Designing a nanobody against VHS1019

The nanobody covers a helical surface of the VHS1019 protein, where valine, leucine, methionine and phenylalanine side chains lie alongside polar and charged ones. All structures and binding outcomes here are computed, and none is a laboratory measurement.

Target sequence: MQTLNEAVSEAVQELSVTKTRLELIHQLGKTCPTLSTPTATRVMAQGEADLFEALNALRANQYDAAAVKLNDVITKVNYLSDTLANSLNPVLQPGEEFASSLKNMIYSVRRDLARSHTNAREYGARLQ

Starting nanobody: EVQLVESGGGVVQPGGSLRLSCAASGSIAGIEEVAWYRQAPGKQRELVALIFNGVPFGSADSVKGRFTISRVNAKDTVYLQMNSLRPEDTALYYCYMRKYTRGGSTGYWGQGTLVTVSS

Folding the sequences together gives this model.
């Protein structure tokens, strides 16, 4: 069984990588009409800020706070993924390859965030 | 378990070129993301270039047009071609790969290869 300190150290590293991938999605989204709207741009910035706060909370062993912020990030990422997916044709058309690949990257980030949220709850439970 | 070994770092003059290599070994099935990150002294680690599902995605603005990530399909070897190098590119360069499993995903880091750009 991995110690809590070891598990948290790995989780911090993984969440830091997730943060970098969200920042990349933000940059790549600037070339995507559905993700460069004022609303989508604001949602991305809010998600990045929430993720930064989640990471800091995790580093500070504030696991309940981290889980709350991770839920906030997940909400923003869900908005982004739904927005992009809804803009794509059910059958991929020529010229949609980049947006489809970006959607898959967003799905990967969403999956990783869900795992991070579950882990943060688990770490908090170990302290109680 | 995946082990990553970077190579190709060294000292080069401004304007020069280097090609970094990353060799993956171990349980490499399911690796879908490959990337290069770099960390300069006193700075945070930053993404340089990434391939996701075989499709290259953008480079950081600071390296756009100068660095190219590629992957050899027959070997799990990833390259970073670095052209028009500048002193600001001096950093420890890390290979990164992410593998997907049914229960989640796992990221793996190499130990890094040092690139120094100086006259």
């Amino acid at each position: 069984m991995q110690t809590l300190n070891e598990a948290v150290s790995e989780a911090v590293q993984e969440l830091s990588v997730t943060k970098t991938r969200l920042e990349l999605i933000h940059q790549l989204g600037k070339t995507c009409p559905t993700l460069s709207t004022p609303t989508a741009t604001r949602v991305m910035a809010q998600g990045e800020a929430d993720l930064f706060e989640a990471l800091n909370a995790l580093r500070a062993n504030q696991y309940d706070a981290a889980a709350v912020k991770l839920n906030d990030v997940i909400t923003k990422v869900n908005y982004l993924s739904d927005t992009l997916a809804n803009s794509l044709n059910p059958v991929l058309q020529p010229g949609e390859e980049f947006a489809s690949s970006l959607k898959n990257m967003i799905y990967s980030v969403r999956r990783d965030l869900a795992r991070s949220h579950t882990n943060a709850r688990e770490y908090g439970a170990r302290l109680q | 378990e995946v082990q990553l070994v970077e190579s190709g770092g060294g000292v080069v003059q401004p304007g020069g070129s280097l090609r970094l290599s990353c060799a993956a070994s171990g349980s490499i099935a399911g690796i879908e993301e490959v990337a290069w990150y770099r960390q300069a002294p006193g700075k945070q680690r930053e993404l340089v270039a990434l391939i996701f599902n075989g499709v290259p995605f953008g480079s950081a603005d600071s390296v756009k047009g100068r660095f190219t990530i590629s992957r050899v399909n027959a070997k799990d070897t990833v390259y970073l071609q670095m052209n028009s190098l500048r002193p600001e590119d001096t950093a420890l360069y890390y290979c990164y790969m992410r593998k997907y499993t049914r229960g989640g995903s796992t990221g793996y880091w190499g130990q890094g290869t040092l690139v120094t750009v100086s006259s």

Numbering runs sequentially along each chain, without an antibody scheme. At the start, the binder's CDR2 residues Leu50, Phe52 and Phe57 cover a patch that includes target Leu24, Leu28 and Met105. Binder Glu33 forms a salt bridge with target Arg21, and binder Arg98 pairs with target Glu14 and Asp112. Each mutation is made in the best design so far and judged against it.

What happens when we change alanine 29 to serine in CDR1?

Prediction: Binding is expected to stay about the same. Neither side chain holds a steady contact with the target, so the added hydroxyl seems to have no partner there. We keep alanine.

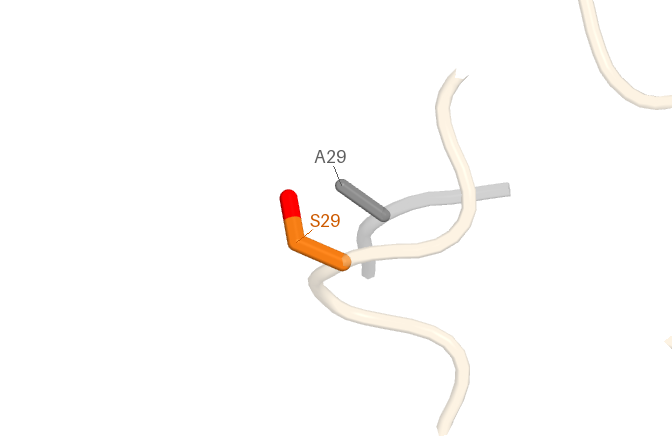
Alanine 29 (gray) to serine (orange), with no target residue, otherwise blue, near enough to draw. The close-ups each come from a single predicted structure, whose polar contacts are dashed; the text goes by what most predictions agree on, which may be fewer bonds.

What about glutamate 33 to tyrosine, in the same loop?

Prediction: This design is inferior by the score. Glutamate forms a salt bridge with target Arg21 and a hydrogen bond with target Ser108. The tyrosine design cannot be placed reliably, but losing the charge opposite an arginine is a plausible cost. Glutamate stays.

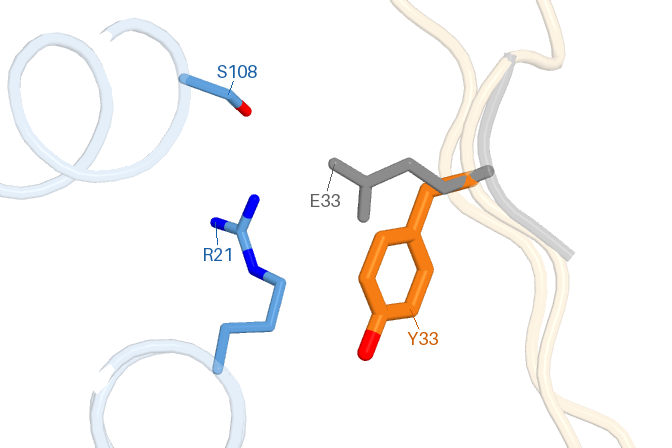
Glutamate 33 to tyrosine, overlaid on the earlier pose, with target Arg21 and Ser108.

How does glycine 58 to leucine, in CDR2, fare?

Prediction: It is about level by the score. Glycine only grazes target Leu24, and leucine finds no lasting contact. Binder Phe57 now rests against Leu24, without evident benefit, so glycine remains.

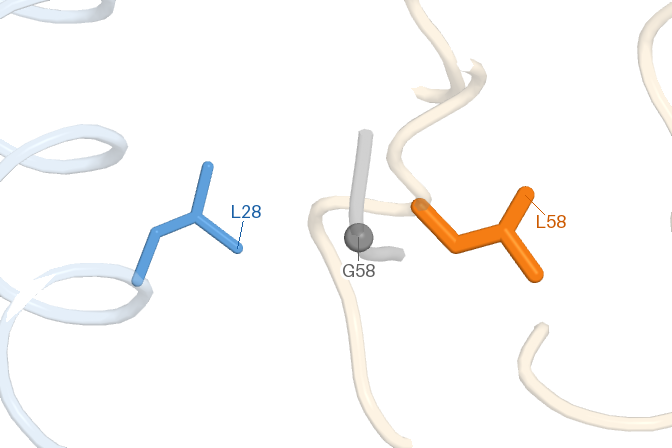
Glycine 58 to leucine, with target Leu28.

In CDR3, what follows from glycine 107 to serine?

Prediction: Modelled binding hardly changes. Neither residue engages the target steadily, and the mutation is set aside.

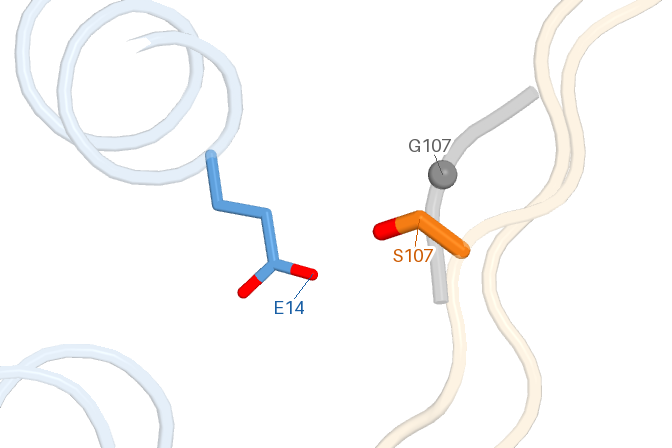
Glycine 107 to serine, with target Glu14.

And glycine 103 to serine, also in CDR3?

Prediction: The two designs are comparable by the score. Position 103 has no stable target contact in either. Binder Tyr100 gains a hydrogen bond to target Arg21 while binder Phe52 leaves target Asn104, shifts that may offset each other. We keep glycine.

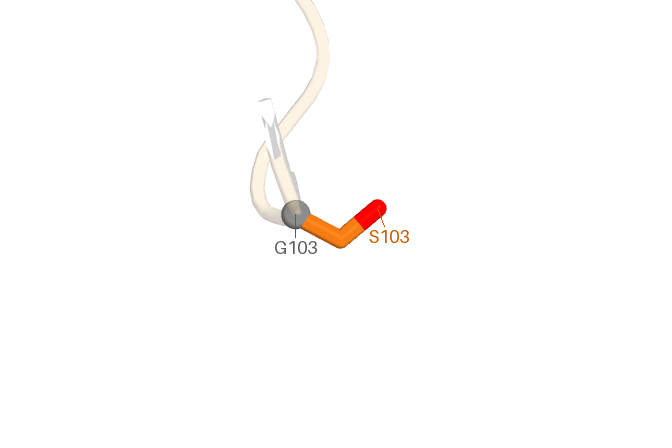
Glycine 103 to serine, with the old binder overlaid on the new pose and no target residue near enough to draw.

What does arginine 102 to tyrosine do in that loop?

Prediction: The design is predicted to bind about as well. A positive charge gives way to an aromatic ring, but neither settles against the target. The starting nanobody is still the best design so far.

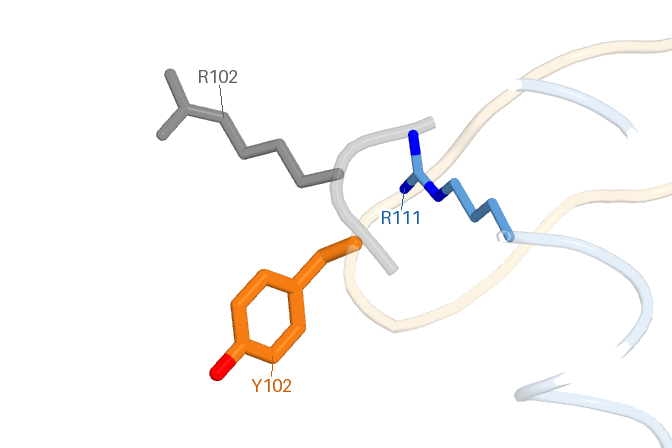
Arginine 102 to tyrosine, with target Arg111.

What if we change tyrosine 100 to leucine, again in CDR3?

Prediction: This design is far superior by the score. Tyrosine lies against target Ser108 and hydrogen bonds to it, whereas leucine merely brushes target Arg111. The new bonds appear elsewhere: binder Glu32 takes up a hydrogen bond to Ser108 and a salt bridge with Arg111, and binder Ser105 also bonds to Arg111. Removing the bulky ring may let these polar partners meet. Leu100 is carried forward.

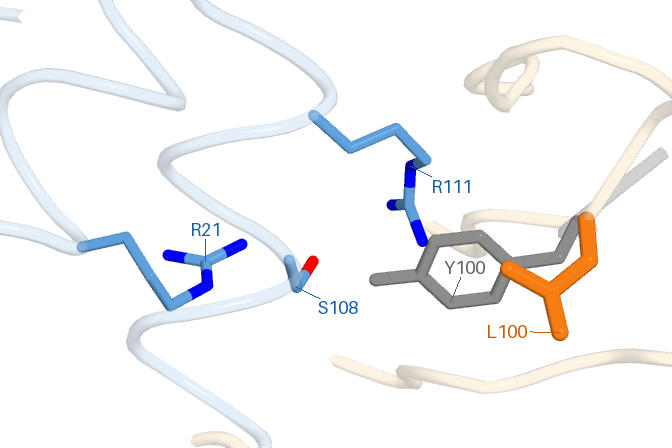
Tyrosine 100 to leucine, with target Arg21, Ser108 and Arg111.

Back in CDR1, what comes of glutamate 32 to methionine?

Prediction: The design is predicted to bind far worse. Glutamate bonds to target Ser108 and Arg111, although it sits near the like charge of target Asp112. The methionine design has no dependable pose, but an uncharged side chain cannot replace the salt bridge, which probably outweighs any relief from repulsion. We retain glutamate.

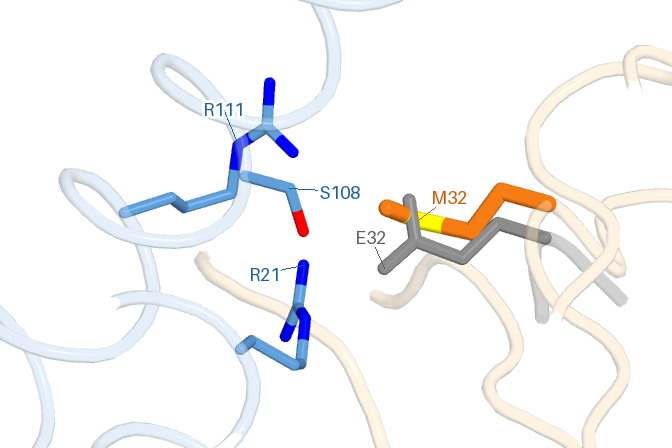
Glutamate 32 to methionine, with target Arg21, Ser108 and Arg111.

How about tyrosine 96 to isoleucine, at the start of CDR3?

Prediction: By the score, it is far inferior. Tyrosine lies on target Val17 and hydrogen bonds to target Glu14. The new contacts are uncertain, but isoleucine is shorter and lacks a hydroxyl, so it is unlikely to fill both roles. Tyrosine stays.

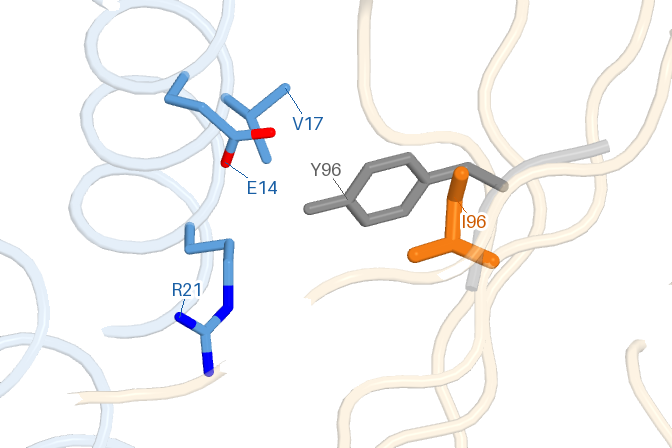
Tyrosine 96 to isoleucine, with target Glu14, Val17 and Arg21.

What would you expect from serine 105 to arginine in CDR3?

Prediction: It is predicted to bind worse. Serine hydrogen bonds to target Arg111 and Asp112, while arginine gives up those bonds and only skims target Glu10. A new hydrogen bond from binder Tyr37 to target Arg21 apparently fails to compensate, and we keep serine.

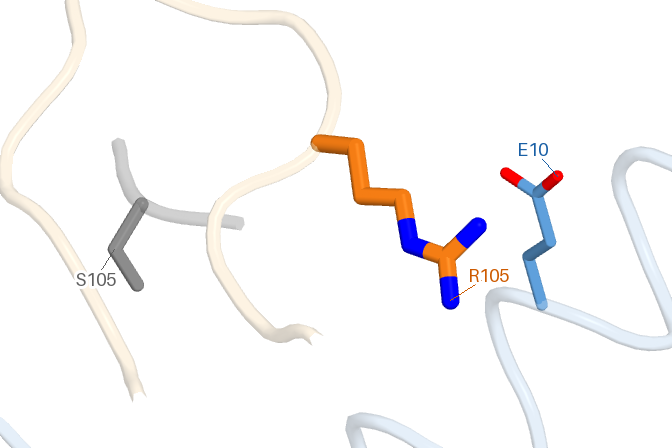
Serine 105 to arginine, with target Glu10 and the old binder overlaid on the new pose.

Where does glutamate 32 to tyrosine leave us?

Prediction: The result is far inferior by the score. Tyrosine hydrogen bonds to target Arg111, but the salt bridge and the bond to target Ser108 disappear, and binder Ser105 loses Arg111 too. Together with the methionine result, this suggests that the negative charge matters here. Glutamate remains.

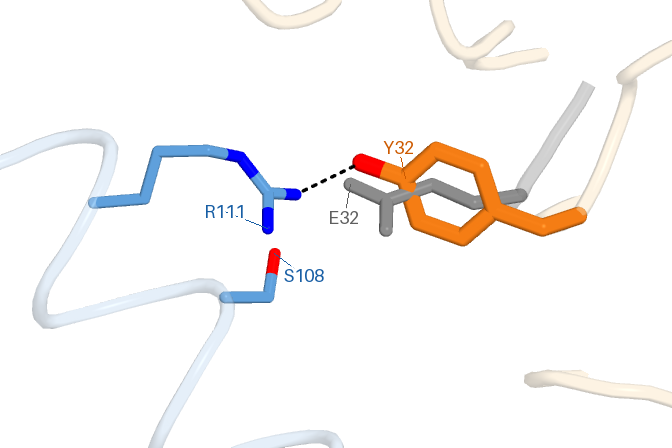
Glutamate 32 to tyrosine, with target Ser108 and Arg111.

What happens with glycine 58 to isoleucine in CDR2?

Prediction: This design is predicted to bind better. Neither residue contacts the target consistently. The backbone of binder Gly107 gains a hydrogen bond to target Glu14, while binder Phe57 and Trp109 lose their packing against target Ser101 and Val17, respectively. These shifts do not clearly explain the gain, and leucine here makes little difference in the starting nanobody, so we cannot simply credit bulk. Ile58 joins Leu100 in the best design so far.

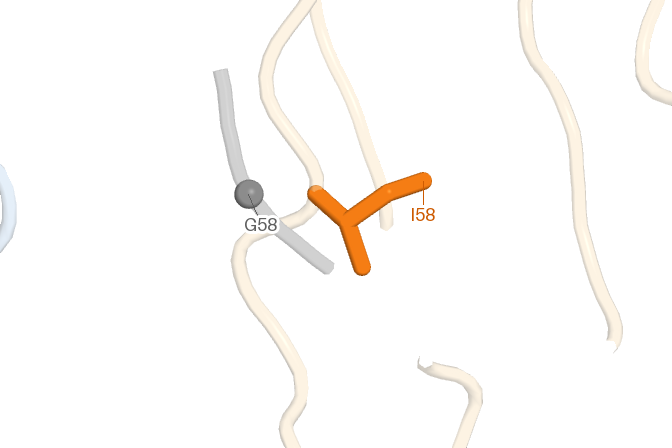
Glycine 58 to isoleucine, with no target residue near enough to draw.

Staying in CDR2, how does phenylalanine 52 to valine do?

Prediction: Far worse binding is predicted. The ring spreads across target Asn104, Met105 and Ser108. Where the valine design sits is unclear, but so short a side chain probably cannot cover that surface. We keep phenylalanine.

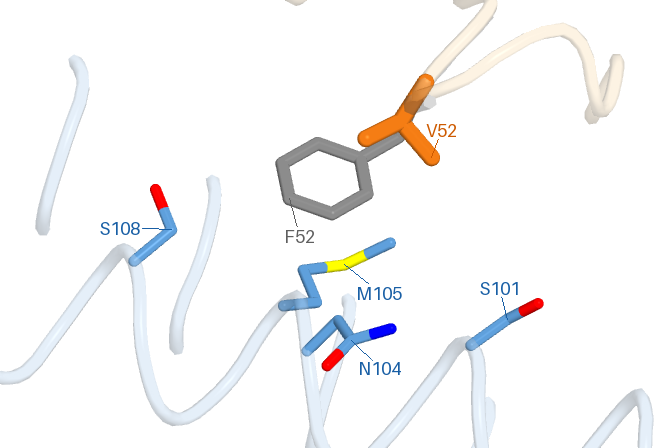
Phenylalanine 52 to valine, overlaid on the earlier pose, with target Ser101, Asn104, Met105 and Ser108.

And leucine 50 to tyrosine, in the same loop?

Prediction: The design is far inferior by the score. Leucine rests on target Leu24, and tyrosine keeps that contact and adds target Met105. Binder Glu32 is also no longer close to target Asp112. The contacts do not explain the loss, though a larger, more polar side chain may fit this hydrophobic spot poorly. Leucine stays.

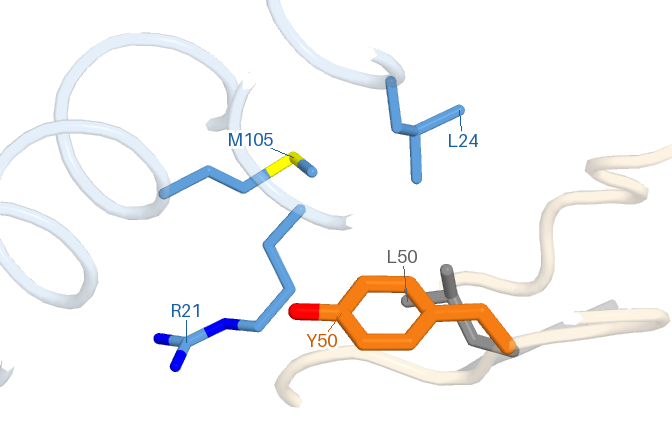
Leucine 50 to tyrosine, with target Arg21, Leu24 and Met105.

What does serine 105 to threonine do in CDR3?

Prediction: It is predicted to bind far worse. Threonine keeps the hydrogen bond to target Asp112 but loses the one to target Arg111. Its backbone bonds to target Arg115, binder Leu100 settles against Arg111, and binder Glu32 no longer lies near Asp112. Both replacements for serine lose the Arg111 bond, which suggests that it matters, though it does not explain why threonine costs so much. We retain serine.

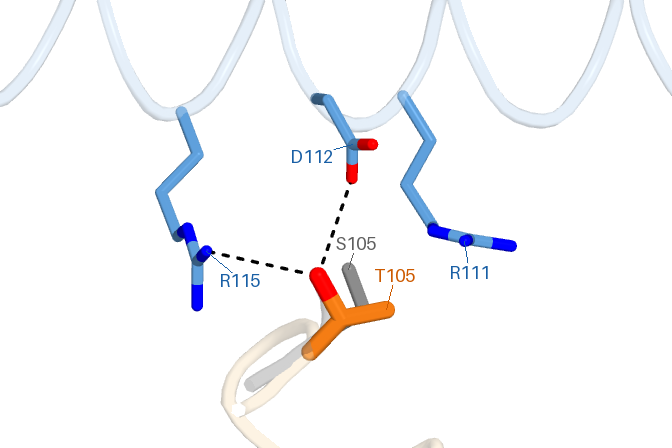
Serine 105 to threonine, with target Arg111, Asp112 and Arg115.

The best design overall combines tyrosine 100 to leucine with glycine 58 to isoleucine. It is predicted to bind far better than the start, and its interface is modelled with moderate confidence.

Final nanobody: EVQLVESGGGVVQPGGSLRLSCAASGSIAGIEEVAWYRQAPGKQRELVALIFNGVPFISADSVKGRFTISRVNAKDTVYLQMNSLRPEDTALYYCYMRKLTRGGSTGYWGQGTLVTVSS

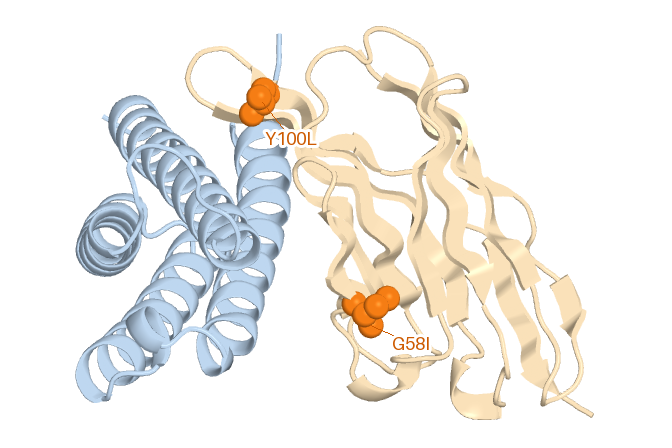
The final complex, with the target pale blue, the binder pale orange and the mutated side chains as orange spheres.

So what does this target want from a binder? Over its hydrophobic patch, the predictions favor nonpolar side chains of suitable size: leucine at binder position 50 against target Leu24, and an aromatic ring at 52 across target Met105. They also favor tyrosine at 96 against target Val17. Opposite target Arg111 and Arg21, they favor glutamates at 32 and 33, with a small serine at 105 linking target Arg111 and Asp112. Binder Leu47 and Phe57 supply further packing, and binder Arg98 supplies salt bridges, though no mutation tests them.

The predictions prefer leucine to tyrosine at binder position 100, perhaps because it leaves room for polar bonds, and isoleucine to glycine at 58, for unclear reasons. They are indifferent to the mutations tried at 29, 102, 103 and 107. They argue against removing the charge at 32 or 33, trading the ring at 52 or 96 for a smaller branched side chain, and enlarging the residue at 50 or 105.